The target was a class B acid phosphatase from Actinomycetes, possibly a single domain of it.

Target sequence: MNLKGACAVVLAATALTATALSGTASAAPSTLPSYSQWQADVKQAVDPVIPWLRDRVAQGGSKLAIVLDIDNTSLETEYNPGRPNKPVLAVAQWADQHNVSVLFVTARTSSSSARSQLGSAGYPVDGICTRQSGEGTAEGKQRCRRELTEEGYTITANIGNRSTDLEGGDYERGFKLPDYDGQLS

Starting nanobody: EVQLQASGGGLVQAGGSLRLSCAASGRTSRIIDMAWFRQAPGKEREFVTAISVRTGSTSYTDSVKGRFTISRDNAKNTVYLEMNSLKPEDTAVYYCATNLIWENRLAIRPSEYNYWGQGTQVTVSS

The site comprised a strand (G127 to T130), the loop preceding it (V125, D126) and flanking helices, one bearing S111, S112 and R115, the other the acidic E147, E150 and E151. Numbering runs sequentially along each chain, not by an antibody scheme, and residues belong to the nanobody unless marked as the target's. Nothing was measured: every structure was predicted, and every effect was judged by how the model scored the interface.

The first mutant was T55->A + W102->Y + E103->I. T55 in CDR2 had no steady contact. In CDR3, W102 formed backbone hydrogen bonds with target D126 and I128 and lay against target C129, E147, L148 and E151, while E103 bonded to target S111 and R115. The mutant was superior by the score and became the parent sequence. Y102 kept the backbone pairing, I103 only grazed the target, and N104 gained a hydrogen bond to the target T130 backbone, suggesting a closer fit along the strand.

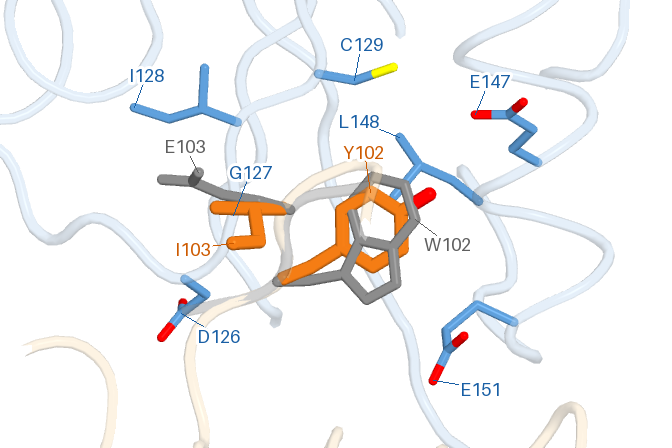
W102->Y and E103->I near target D126, I128 and E151, with old side chains gray, new ones orange and target residues blue. The close-ups each come from a single predicted structure, whose polar contacts are dashed; the text counts only contacts that most of the models share.

S52->R + E112->D altered CDR2 and CDR3 residues then lacking steady contacts. It came out ahead in the prediction and was carried forward. R52 brushed target E151 and D112 brushed target R115, so complementary charges may have helped.

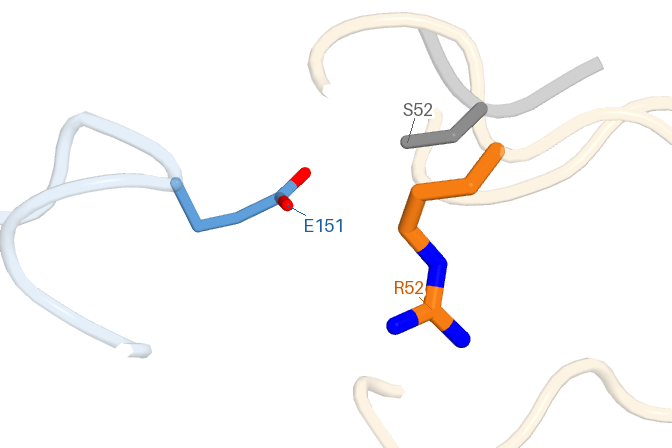
S52->R beside target E151.

In R27->Y + I32->A + R54->I, the CDR1 residues R27 and I32 had touched target N99 and E151, respectively, and R54 in CDR2 had hydrogen-bonded to the backbone of target E150 and E151. A large predicted loss followed. The CDR1 contacts faded, and I54 still touched target E151 but lacked the side-chain donors to bond with it, a plausible cost.

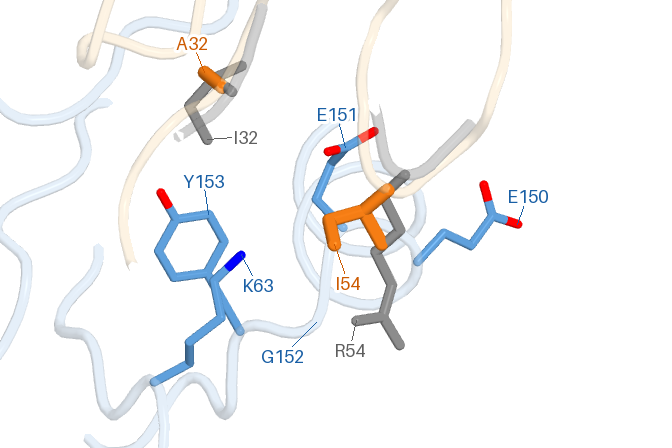
R54->I and I32->A near target E150, E151 and G152.

I32->L + R52->Q + Y102->E changed three residues touching target E151. The mutant was far inferior by the score, and the model could not place it reliably. Removing a positive charge and adding a negative one probably suited the acidic helix poorly.

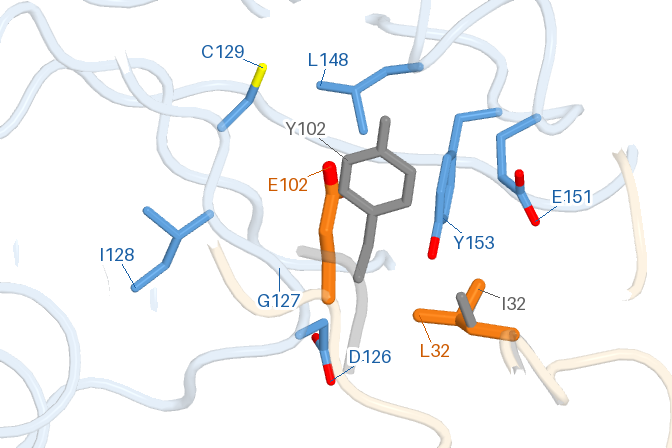
Y102->E and I32->L, laid onto the parent's pose, near target L148 and E151.

S57->R + R105->P replaced CDR2 and CDR3 residues with no steady contact. The modelled interaction got stronger, making this the parent sequence. R57 formed salt bridges with target E147 and E150, P105 skimmed target T130 and Q132, and the N104 backbone paired with target I128 and T130. Both charge matching and longer strand pairing may have contributed.

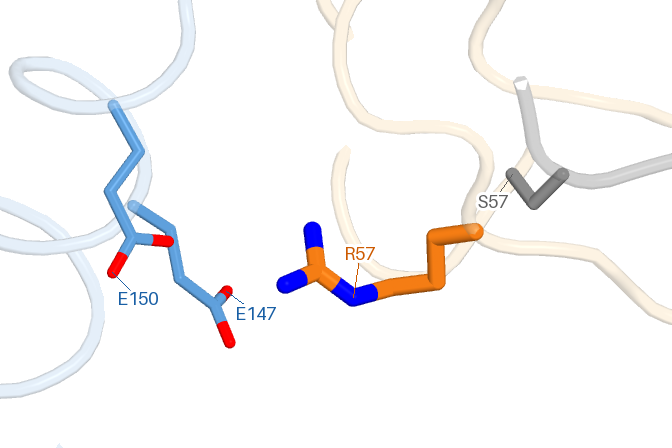
S57->R beside target E147 and E150.

I101->V + R109->L involved two CDR3 residues, I101 resting on target D126 and R109 hydrogen-bonded to target S112. It came out behind in the prediction. V101 touched target R115 and D126, while L109 scarcely reached target S112. Which mutation mattered was not resolved.

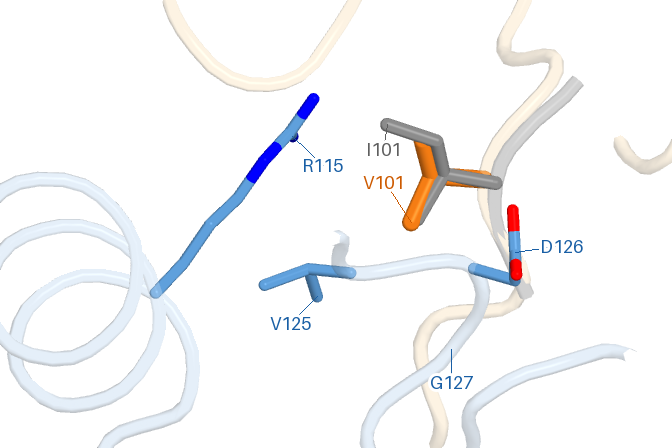
I101->V near target R115 and D126.

Before R54->Y + N104->L + D112->W, R54 bonded to the target E151 backbone, N104 to target E147 and the strand, and D112 formed a salt bridge with target R115. The predicted loss was large, and no reliable binding arrangement emerged. Stripping polar partners from both helices at once was the likely cause.

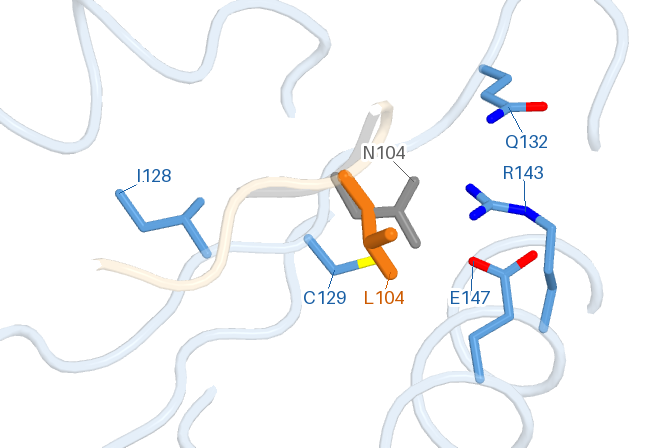
N104->L near target C129 and E147.

Of the residues in R30->Q + I108->H + R109->S, only R109 had a steady contact, with target S112. A predicted gain made this the parent sequence. None of the new side chains held the target, but I101 and I103 now packed against target R115. The benefit was perhaps indirect, and the target S112 bond appeared dispensable.

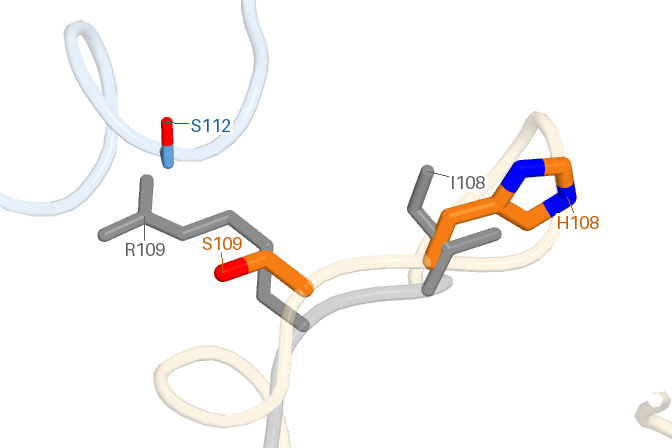
R109->S and I108->H near target S112.

Y102->F + I103->E + D112->E affected Y102, lying on target L148 and E151, I103, on target R115 and I128, and the bridge from D112 to target R115. The modelled interaction got much weaker. F102 kept the tyrosine's contacts, and E103 took over the bridge but left target I128. R52 also stopped packing on target E151. A charge at 103 seemed a poor substitute for nonpolar packing.

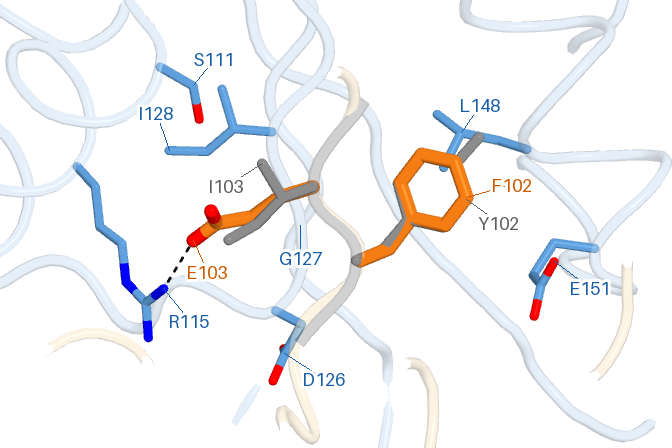
Y102->F and I103->E near target R115, I128 and E151.

R54->Q + I103->W replaced the arginine bonded to the target E151 backbone and the isoleucine spanning target R115 and I128. It was inferior by the score. Q54 lost the hydrogen bond, W103 lay on target S111 and R115 rather than I128, and I101 left target R115. The bulky ring may have fitted poorly.

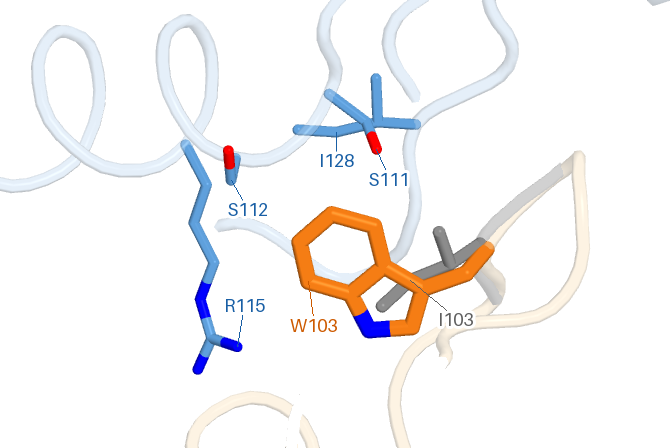
I103->W near target S111, R115 and I128.

In R54->T + R57->K + N104->H, R54 had bonded to target E151, and both R57 and N104 to target E147. The mutant fell far behind in the prediction. H104 preserved the strand pairing and the bond to target E147, but T54 and K57 hardly reached their glutamates, and I103 lost its packing. The loosened CDR2 grip was a likely contributor.

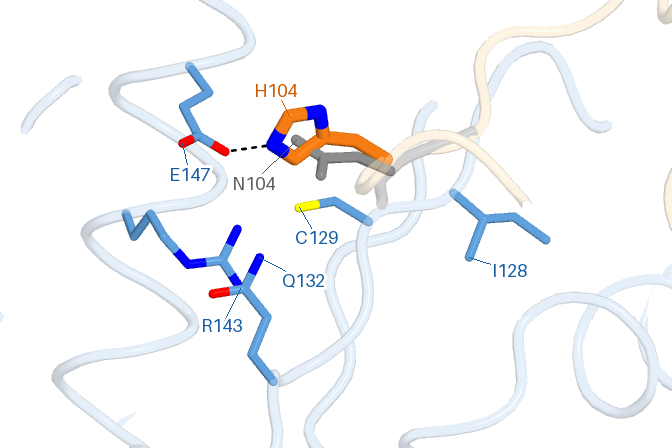
N104->H near target I128, C129 and E147.

R54->K + Y102->R + I103->F changed two residues on target E151 and one on target R115 and I128. The result was a large predicted loss. K54 made no steady contact despite keeping the charge. R102 bridged to target E151 but left target L148 and approached the like-charged target K63, while F103 retained its packing. R52 and R57 also bridged to target E151, evidently without compensating.

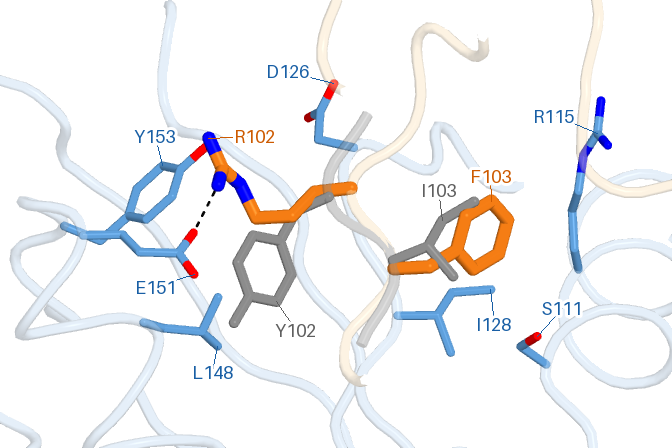
Y102->R and I103->F near target R115, L148 and E151.

I32->F + Y102->F + I103->E combined a position at the fringe of target E151 and Y153 with the pair packed on target L148, E151, R115 and I128. It was far inferior by the score and had no dependable modelled position. Both mutants carrying F102 with E103 had thus fared badly, implicating that pair without separating its members.

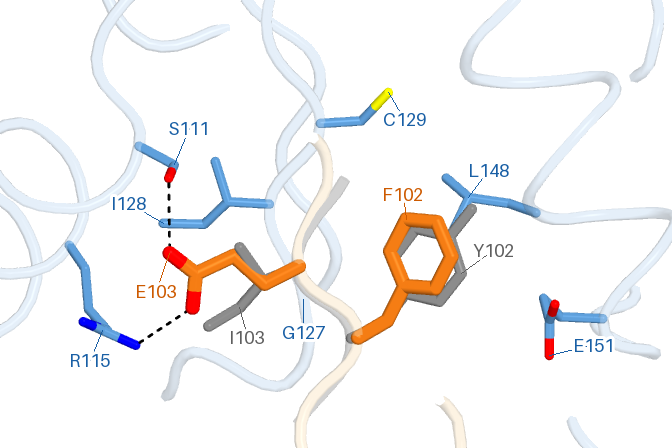
Y102->F and I103->E near target R115, I128 and L148.

Y102->S + D112->Y removed the ring on target L148 and E151 and the salt bridge to target R115. The modelled interaction weakened greatly. S102 kept the backbone pairing and bonded to target E151 but no longer covered target L148, and Y112 settled on target S112. Strand pairing alone was apparently insufficient.

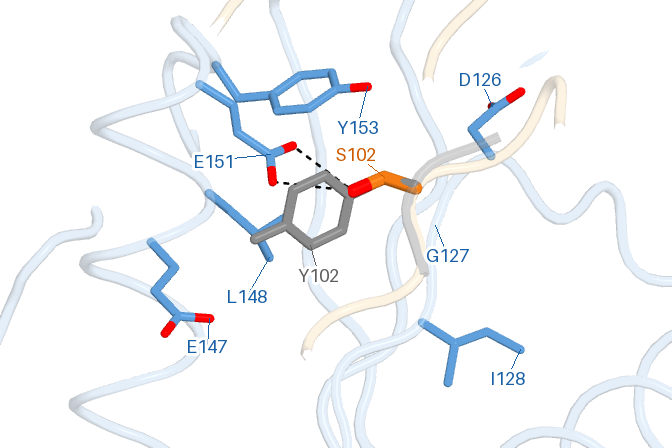
Y102->S near target I128, L148 and E151.

For I32->L + I101->Y, the original residues had grazed target E151 and Y153 and packed on target R115 and D126, respectively. The mutant came out far behind in the prediction. L32 behaved like isoleucine. Y101 additionally reached target V125, but I103 lost its packing, possibly displaced by the larger neighbour.

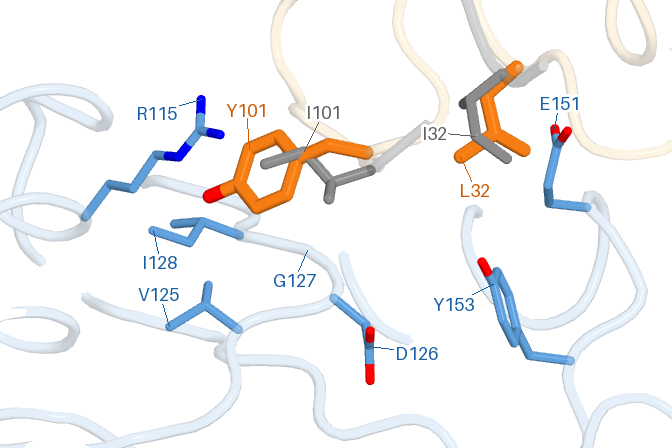
I101->Y and I32->L near target R115, V125 and E151.

Y102->M + I103->F + N104->W rewrote the segment paired with the target strand, whose side chains had touched target R115, E147, L148 and E151. A large predicted loss resulted. Backbone pairing survived and W104 packed widely, but the bonds from 104 and R57 to target E147 disappeared, as did the D112 salt bridge. M102 moved to target Y153 and F103 left target R115. Added bulk seemingly could not replace the polar contacts.

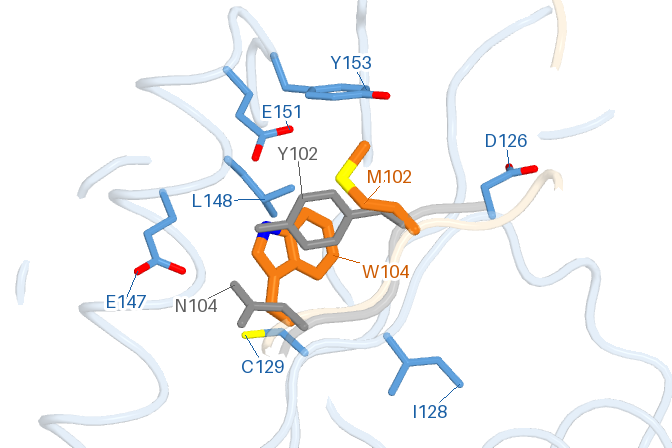
N104->W and Y102->M near target E147, L148 and Y153.

R54->G + I101->V shortened the residue bonded to target E151 and the one resting on target R115 and D126. It was inferior by the score. G54 hardly touched the target, although the A55 backbone bonded to target E151. V101 kept its contacts, but I103 lost its own, so either mutation could have been responsible.

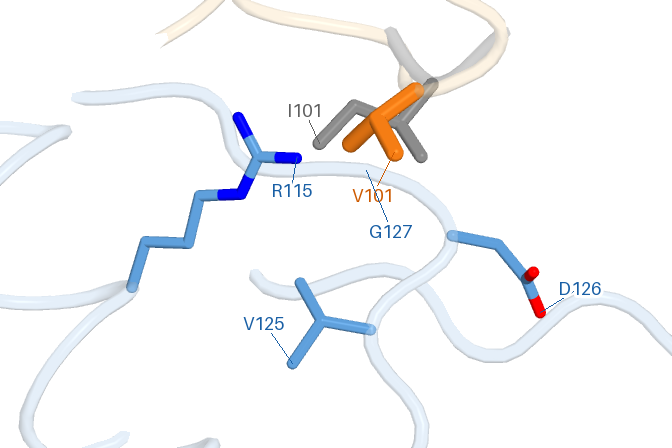
I101->V near target R115, V125 and D126.

The best design was therefore the parent sequence established by R30->Q + I108->H + R109->S, which also carried S52->R + T55->A + S57->R + W102->Y + E103->I + R105->P + E112->D. It was far superior to the start by the score, with a confidently predicted interface.

Final sequence: EVQLQASGGGLVQAGGSLRLSCAASGRTSQIIDMAWFRQAPGKEREFVTAIRVRAGRTSYTDSVKGRFTISRDNAKNTVYLEMNSLKPEDTAVYYCATNLIYINPLAHSPSDYNYWGQGTQVTVSS

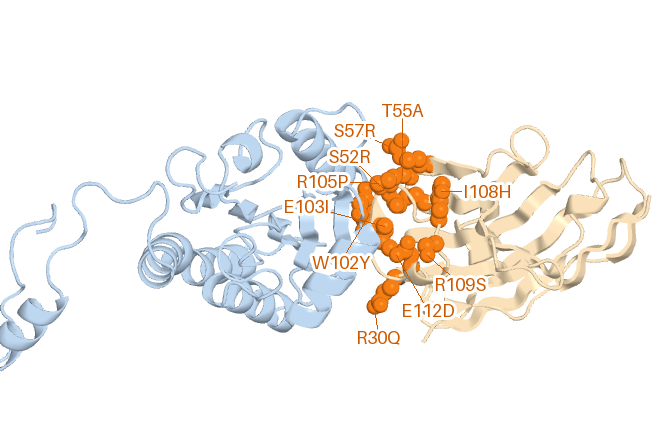
The final complex, with the target pale blue, the nanobody pale orange and side chains differing from the start as orange spheres.

Because mutations were always combined, preferences at single positions remained inferences. The predictions favored a CDR3 whose backbone at 102 and 104 paired with target D126, I128 and T130. Around that core they favored tyrosine at 102 over target L148 and E151, a compact polar asparagine at 104 for target E147, isoleucines at 101 and 103 against target R115, and aspartate at 112 to meet that arginine's charge. On the acidic helix they favored CDR2 arginines, at 52 and 54 for target E151 and at 57 for target E147. They disfavored mutants that replaced R54, even with lysine, put large rings at 101, 103, 104 or 112, returned glutamate to 103, or gave up the tyrosine at 102.